# Mutating a nanobody against the thioesterase YigI

Target, the medium/long-chain acyl-CoA thioesterase YigI from Escherichia coli O6:H1: MSAVLTAEQALKLVGEMFVYHMPFNRALGMELERYEKEFAQLAFKNQPMMVGNWAQSILHGGVIASALDVAAGLVCVGSTLTRHETISEDELRQRLSRMGTIDLRVDYLRPGRGERFTATSSLLRAGNKVAVARVELHNEEQLYIASATATYMVG

Starting binder, a 124-residue nanobody: QVQLVETGGGLVQPGGSLRLSCTASGFVFEFYNMNWVRQAPGKGLEWLSLIIPGGGSTSYADSVKGRFTISRDNAKNTLYLQMNSLQPDDTAVYFCARAALGSREPSIGAIDHWGQGTQVTVSS

Predicted structure:
């Protein structure tokens, strides 16, 4: 018999797993600022390893895509796992093992300049098999750097 | 019913080594940060070490850093503590402890379930 989690507990677990337990996301210094059933917000600070050109502090496109992917996954997975008031730990584990990004289409709108970046995601649609999220990246001055639409396998 | 059962304690001479095991049941082991804590005779609880669900990050109290190694085998639902260079002041009851869901704090206050403990005695 596995424990039964509330929606709040399930979101907390997913946020910890995606942001703080995955080595890549830890190396990027990601921090989870908000996490709700249909919204997620991550932040990270610029680092030398993230720069695509030594002469400029412009984020590598891969760093941008990674941040958007994590934020999209959080909202797609979180919304799916919290459809009901509770979920067992065994069911949550089984569902997580089958989830993953299907598609991420990034529009790079402006050079990624700044000291601190915020990735926000919101749910566009949640079906039984697939969820769709919109994700945006801004710097500390609210400069709109990139956007993405993500399709995530959830079923 | 969450259960944590420690084994591997015993009597060991100074300078010796001992490996503790903790078998977990009643919860999905790989979702939780796991800890080792000890209580020496007549003293309070001392937090020793923490390991995250994936096993890639560990923390240690200064008193055991370099001598003790925490590890986990999620397939076997088992937590381990390898203790080397044991000294008499390592004599204590050693507890396997589960952190509250989502808590990463390396502290006693973050713990929501405890094992029964296993006695380790370091003596000539």
């Amino acid at each position: 018999m596995s424990a039964v989690l509330t929606a709040e507990q399930a979101l907390k677990l997913v946020g910890e797993m995606f942001v703080y337990h995955m080595p890549f996301n830890r190396a990027l210094g990601m921090e989870l600022e908000r996490y709700e059933k249909e919204f997620a917000q991550l932040a990270f600070k610029n680092q030398p390893m993230m720069v695509g050109n030594w002469a400029q502090s412009i984020l590598h496109g891969g760093v941008i895509a990674s941040a958007l992917d994590v934020a999209a996954g959080l909202v797609c997975v979180g919304s799916t796992l919290t459809r009901h008031e509770t979920i067992s730990e065994d069911e949550l584990r089984q569902r997580l093992s089958r989830m993953g990004t299907i598609d991420l289409r990034v529009d790079y709108l402006r050079p990624g300049r700044g000291e601190r970046f915020t990735a926000t995601s919101s749910l566009l649609r949640a079906g039984n098999k697939v969820a769709v999220a919109r994700v945006e990246l801004h710097n500390e001055e609210q400069l709109y750097i990139a956007s993405a639409t993500a399709t995530y396998m959830v079923g | 019913q969450v259960q944590l059962v420690e084994t591997g304690g015993g009597l060991v001479q100074p300078g010796g080594s001992l490996r503790l095991s903790c078998t977990a049941s009643g919860f999905v082991f790989e979702f939780y940060n796991m800890n080792w804590v000890r209580q020496a005779p007549g003293k309070g609880l001392e937090w020793l070490s923490l390991i995250i669900p994936g096993g890639g990050s560990t923390s240690y109290a200064d008193s055991v850093k370099g001598r003790f190694t925490i590890s986990r085998d999620n397939a076997k639902n088992t937590l381990y503590l390898q203790m080397n260079s044991l000294q008499p002041d390592d004599t204590a009851v050693y507890f396997c402890a589960r952190a509250a869901l989502g808590s990463r704090e390396p502290s006693i206050g973050a713990i929501d379930h405890w094992g029964q403990g296993t006695q380790v005695t370091v003596s000539s």

The site is mostly helical. The binder's CDR1 loop lies against target E89 through R93 and reaches L13 and M17. CDR2 meets target H21, while CDR3 covers target L5, Q9, L13, E16 and Y20. Numbering is sequential along each chain, with no antibody scheme.

All structures are computed, and effects on binding are predicted from them rather than measured. Each mutant is built on and compared with the baseline, the best design so far.

## CDR1 and the charged contacts

The first mutant combines V28N, E30L and R104Q. Binder V28 rests on target E89, D90 and R93, with a backbone hydrogen bond to E89. Binder E30 forms a salt bridge with target R93, and binder R104 forms one with target E16 while lying against Y20. Predicted binding worsens sharply, and the baseline stays. No reliable pose emerges. Removing the charge pairs is a plausible cause, but the mutations cannot be judged separately.

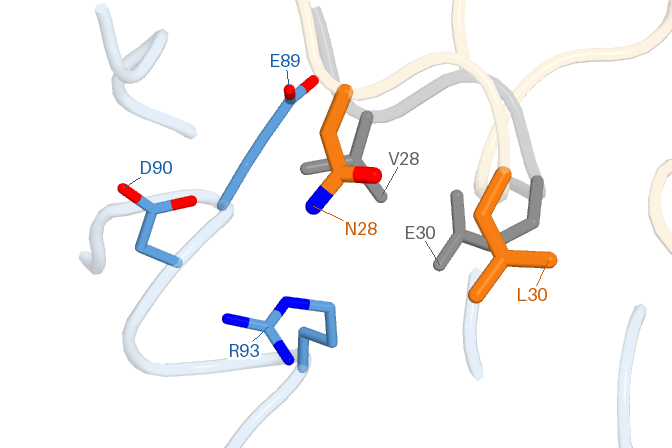
V28N and E30L near target E89, D90 and R93, with old side chains gray, new ones orange and target residues blue. These views use one predicted model apiece and draw its polar contacts as dashes; the text follows the consensus of the predictions, so the two can differ.

E30D shortens the binder acid that pairs with target R93. The modelled consequence is probably a loss, so glutamate stays. Aspartate still makes the salt bridge, and the contacts do not explain the difference.

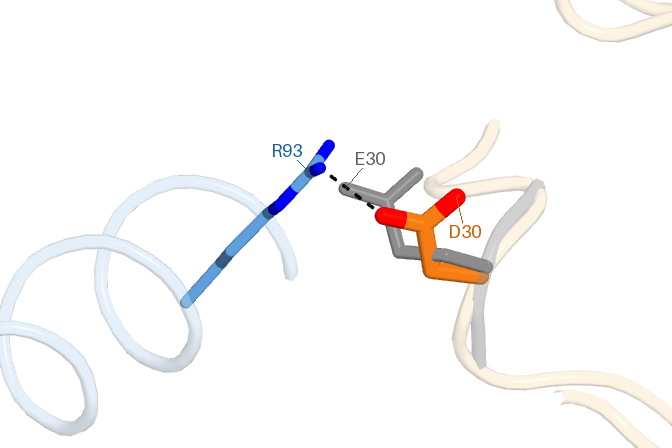
E30D beside target R93.

F31E, I52N and R104M change all three loops. Binder F31 nestles among target L13, M17, E89, L92 and R93, binder I52 touches target H21, and binder R104 engages target E16 and Y20. The computed verdict is strongly destabilizing for binding, and the set is dropped. The binder's placement becomes uncertain. A charge in the largely nonpolar surroundings of F31 may contribute.

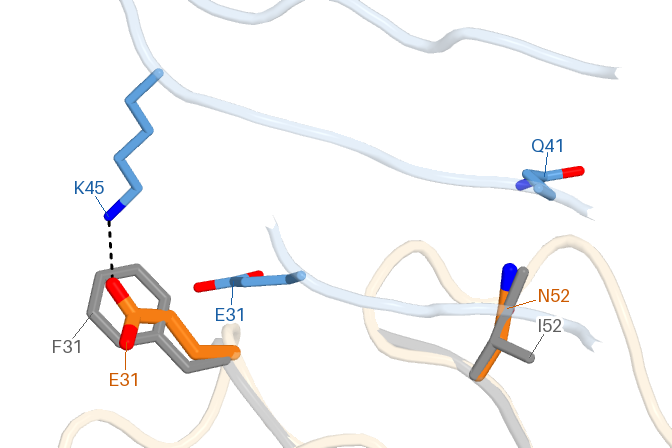
F31E and I52N, with the old binder overlaid on the new pose, near the target's E31, Q41 and K45.

I108L alters a CDR3 residue with no lasting target contact. Per the model, affinity is about the same, and isoleucine stays. Leucine makes no steady contact either. Elsewhere, binder R104 gains a hydrogen bond to target Y20, and binder L101 loses touch with target L13.

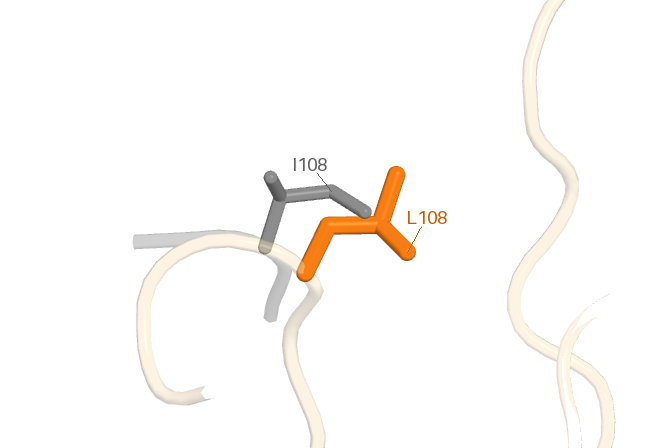
I108L, with no target residue near enough to draw.

## Around target H21 and E89

P53S replaces a CDR2 proline that leans on target H21. With serine in place, the binder is predicted to outbind the baseline, and it becomes the new one. Serine hydrogen-bonds to H21, and the backbone of binder G56 gains a hydrogen bond to target R26. The hydroxyl, perhaps helped by a more flexible loop, may account for the gain.

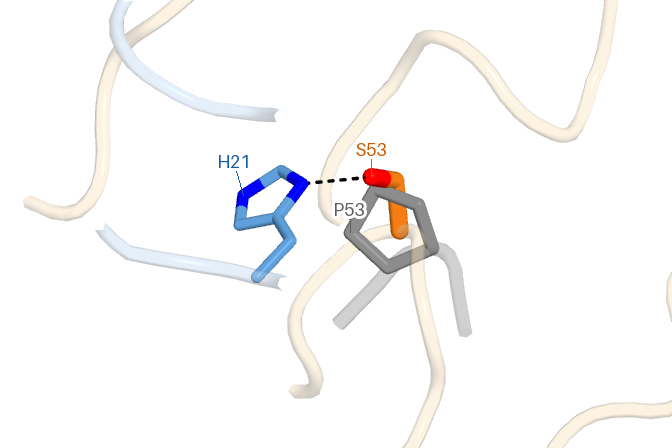
P53S beside target H21.

E30Y, F31W and R104W introduce large aromatics. Binder E30 pairs with target R93, binder F31 fills the patch around target L13 and L92, and binder R104 meets target E16 and Y20. Binding is predicted to fall steeply, and none is kept. The model finds no dependable pose, possibly through crowding combined with lost salt bridges.

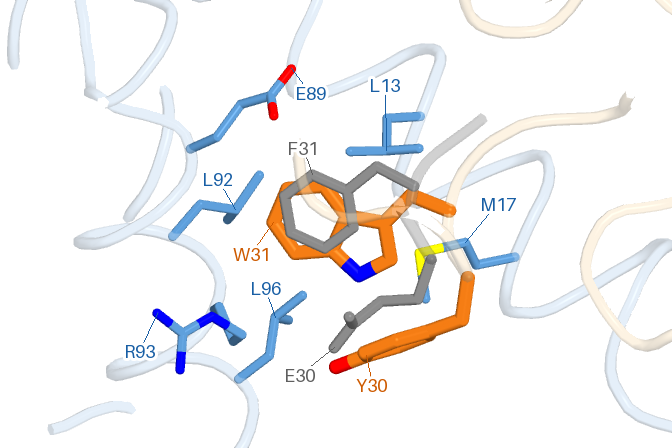
F31W and E30Y among target L13, M17, E89, L92, R93 and L96.

V28K puts a long, positive side chain where the binder's valine touches target E89 and R93 and hydrogen-bonds to E89 through its backbone. The expected consequence for complex formation is a large loss, so valine stays. No pose is trustworthy enough to supply new contacts. Lysine may fit poorly or be repelled by target R93, despite the nearby acids.

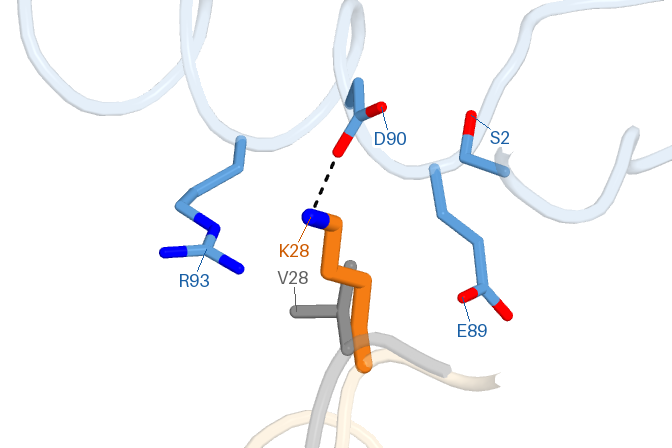
V28K near target S2, E89, D90 and R93.

## CDR3 and CDR2 along target L5 to R26

R104Y replaces the binder arginine that pairs with target E16 and rests on Y20. The change is computed to destabilize binding and is dropped. Tyrosine touches E16 and hydrogen-bonds to it and to target H21. Binder Q1 picks up target M1, while binder L101 leaves target L5. Neutral hydrogen bonds seem a poor substitute for the salt bridge.

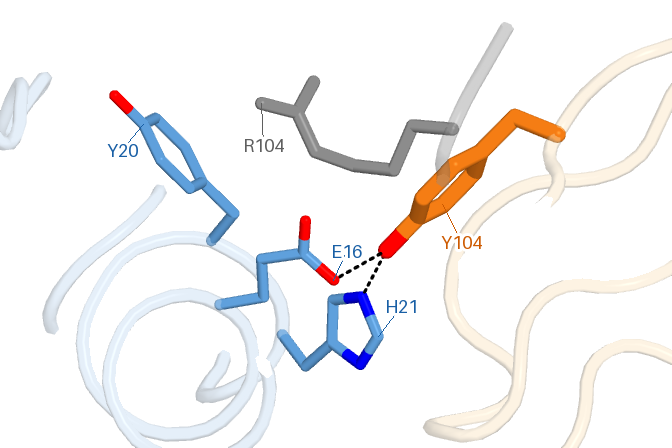
R104Y with target E16, Y20 and H21.

L101W enlarges a binder leucine lying against target L5 and L13. Per the model, affinity drops greatly, and leucine stays. Tryptophan meets target L5, Q9 and K12 but misses L13. Binder V28, F31 and R104 gain contacts with target D90, L96 and H21, respectively. However, V28 loses its backbone bond to target E89, and R104 leaves target Y20. The bulky ring may shift the whole interface.

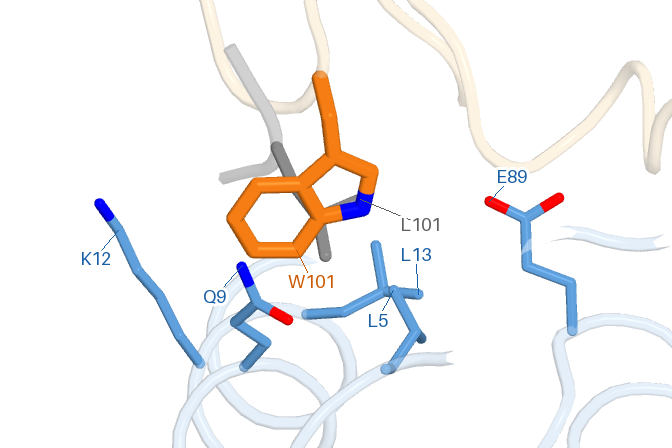
L101W with target L5, Q9, K12, L13 and E89.

L101Q offers target L5 and L13 a polar side chain in place of the same leucine. With glutamine, the modelled binder underperforms the baseline and is set aside. Glutamine hydrogen-bonds to the backbone of target Q9 but gives up the nonpolar packing, which likely matters more. Binder V28 also gains target D90, and binder G56 loses its bond to target R26.

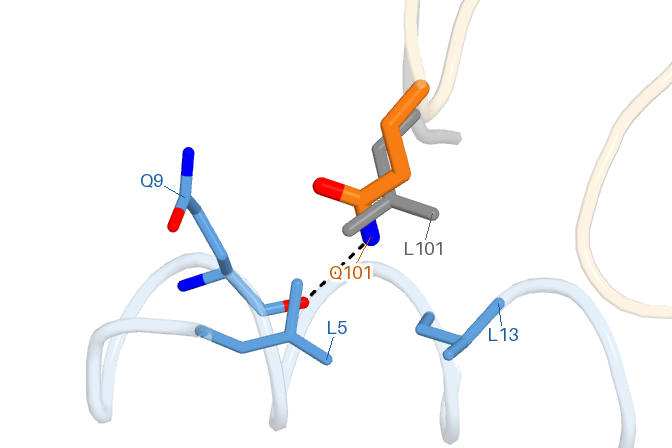
L101Q near target L5, Q9 and L13.

N33I, S53P and G54D surround target H21. Binder N33 and G54 only graze it, while binder S53 hydrogen-bonds to it. Predicted binding improves slightly, and this mutant becomes the baseline, undoing P53S. Binder I33 now rests on H21, P53 meets target M17 and H21, and D54 brushes target H21 and P23. Binder L101 trades target L5 for K12, binder F31 leaves target M17, and binder G56 loses its bond to target R26. Added packing around the histidine may offset the lost hydrogen bonds, though no single mutation can take the credit.

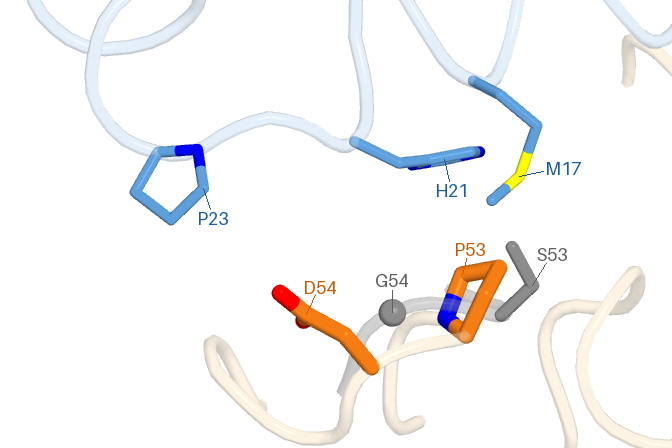
S53P and G54D beside target M17, H21 and P23.

L101I moves the branch point of the binder side chain that now touches target K12 and L13. The predicted consequence is a gain, and isoleucine joins the baseline. It touches the same residues, so the contacts alone give no explanation. Its shape may simply fit the helix more snugly.

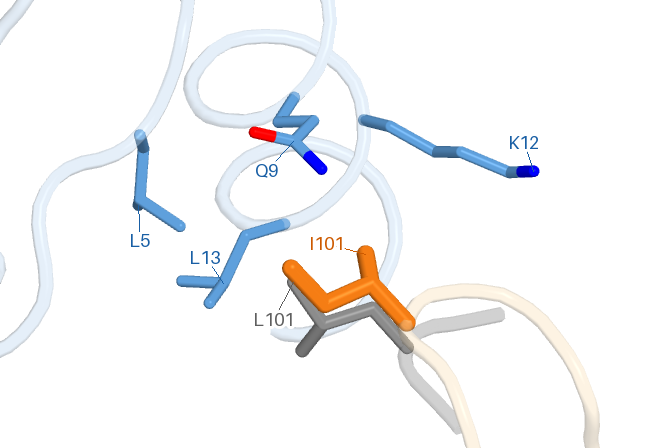
L101I with target L5, Q9, K12 and L13.

## The salt bridges and the nonpolar patch

V28Y, E30W and R104I come together. Binder V28 sits against target E89 and R93, binder E30 pairs with R93, and binder R104 engages target E16 and Y20. The computed verdict is severely weakened binding, and the baseline stands. No convincing pose forms. Extra bulk in CDR1 and the missing charges could both contribute.

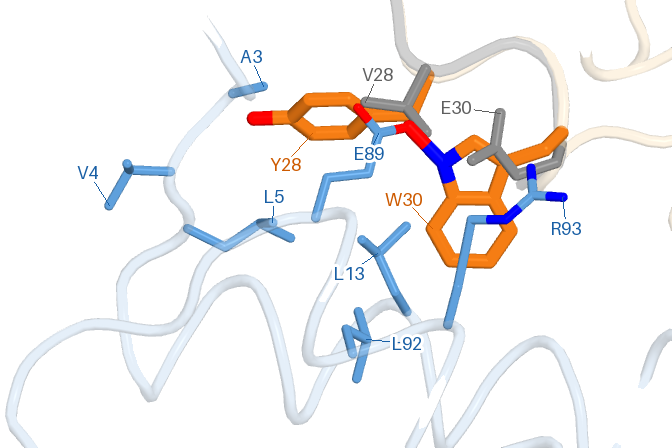
V28Y and E30W, with the old binder overlaid on the new pose, near target A3, V4, L5, L13, E89, L92 and R93.

R104Y returns on the current baseline, where the binder's arginine still pairs with target E16 and touches Y20. Per the model, it lowers affinity greatly, so arginine stays. Tyrosine lies against target E16 and H21, hydrogen-bonding to the latter, and the backbone of binder G102 bonds to E16. Binder I33 loses H21, and binder I101 loses target K12. Disturbing this packing as well as the salt bridge may explain the larger penalty here.

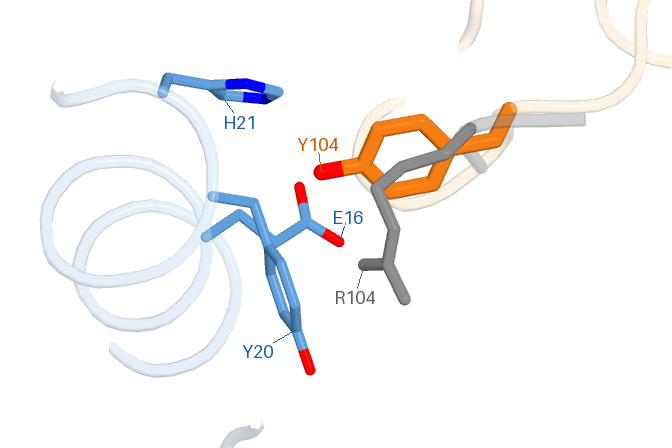
R104Y beside target E16, Y20 and H21.

F31Y adds a hydroxyl to the binder ring seated among target L13, E89, L92 and R93. With tyrosine in place, the binder is expected to underperform the baseline, and phenylalanine stays. The ring exchanges target E89 for M17, and binder Q1 touches target M1, but binder E30 loses its salt bridge to R93. Accommodating the hydroxyl may displace CDR1.

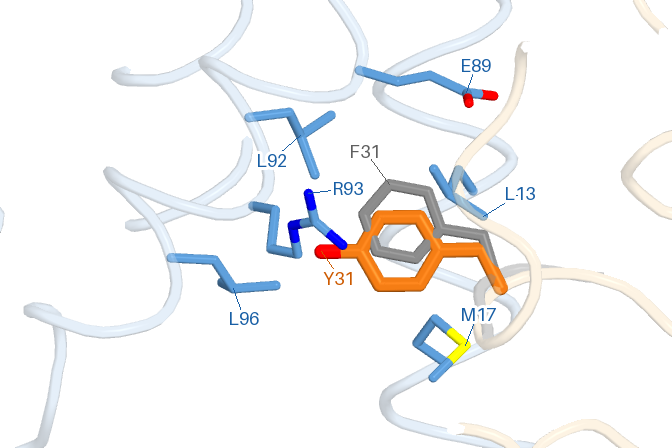
F31Y among target L13, M17, E89, L92, R93 and L96.

F31P, I52S and I101M alter a nonpolar contact in each loop. Binder F31 touches target L13, E89, L92 and R93, binder I52 meets target H21 and R26, and binder I101 meets target K12 and L13. Predicted binding is far worse, and the set is dropped. The pose is unresolved. Lost hydrophobic packing is a likely cause, though each mutation's share is unknown.

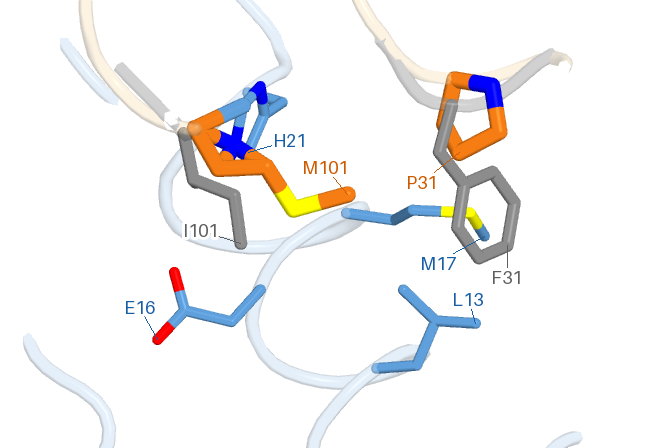
I101M and F31P, with the old binder overlaid on the new pose, near target L13, E16, M17 and H21.

## The whole interface

The best design carries N33I, G54D and L101I: QVQLVETGGGLVQPGGSLRLSCTASGFVFEFYIMNWVRQAPGKGLEWLSLIIPDGGSTSYADSVKGRFTISRDNAKNTLYLQMNSLQPDDTAVYFCARAAIGSREPSIGAIDHWGQGTQVTVSS

It is predicted to bind far better than the starting nanobody, and its interface is modelled with confidence. In this complex, binder D54 forms a salt bridge with target R26, a contact not seen when the mutation first appears.

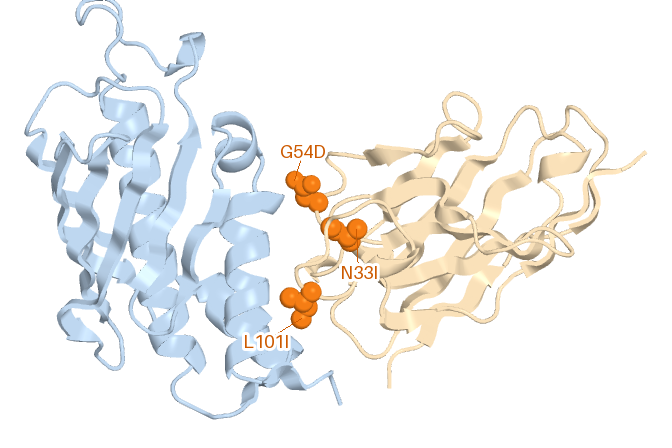
The final complex, with the target pale blue, the binder pale orange and side chains that differ from the start as orange spheres.

Against YigI, the predictions favor a nonpolar center flanked by charge pairs. Binder position 31 prefers phenylalanine against target L13 and L92. Position 101 prefers a branched aliphatic side chain against target K12 and L13, with isoleucine the best of those tried. On the flanks, the models favor arginine at 104 for target E16 and an acid at 30, probably glutamate, for target R93. Binder V28 and the untested Y32 hold target E89.

Around target H21, the favored arrangement is packing from binder I33, I52 and P53, with D54 facing target R26. Serine at 53 also helps in the starting background. The predictions argue against lysine at 28, tyrosine at 31 or 104, tryptophan or glutamine at 101, and replacing several of the main anchors at once.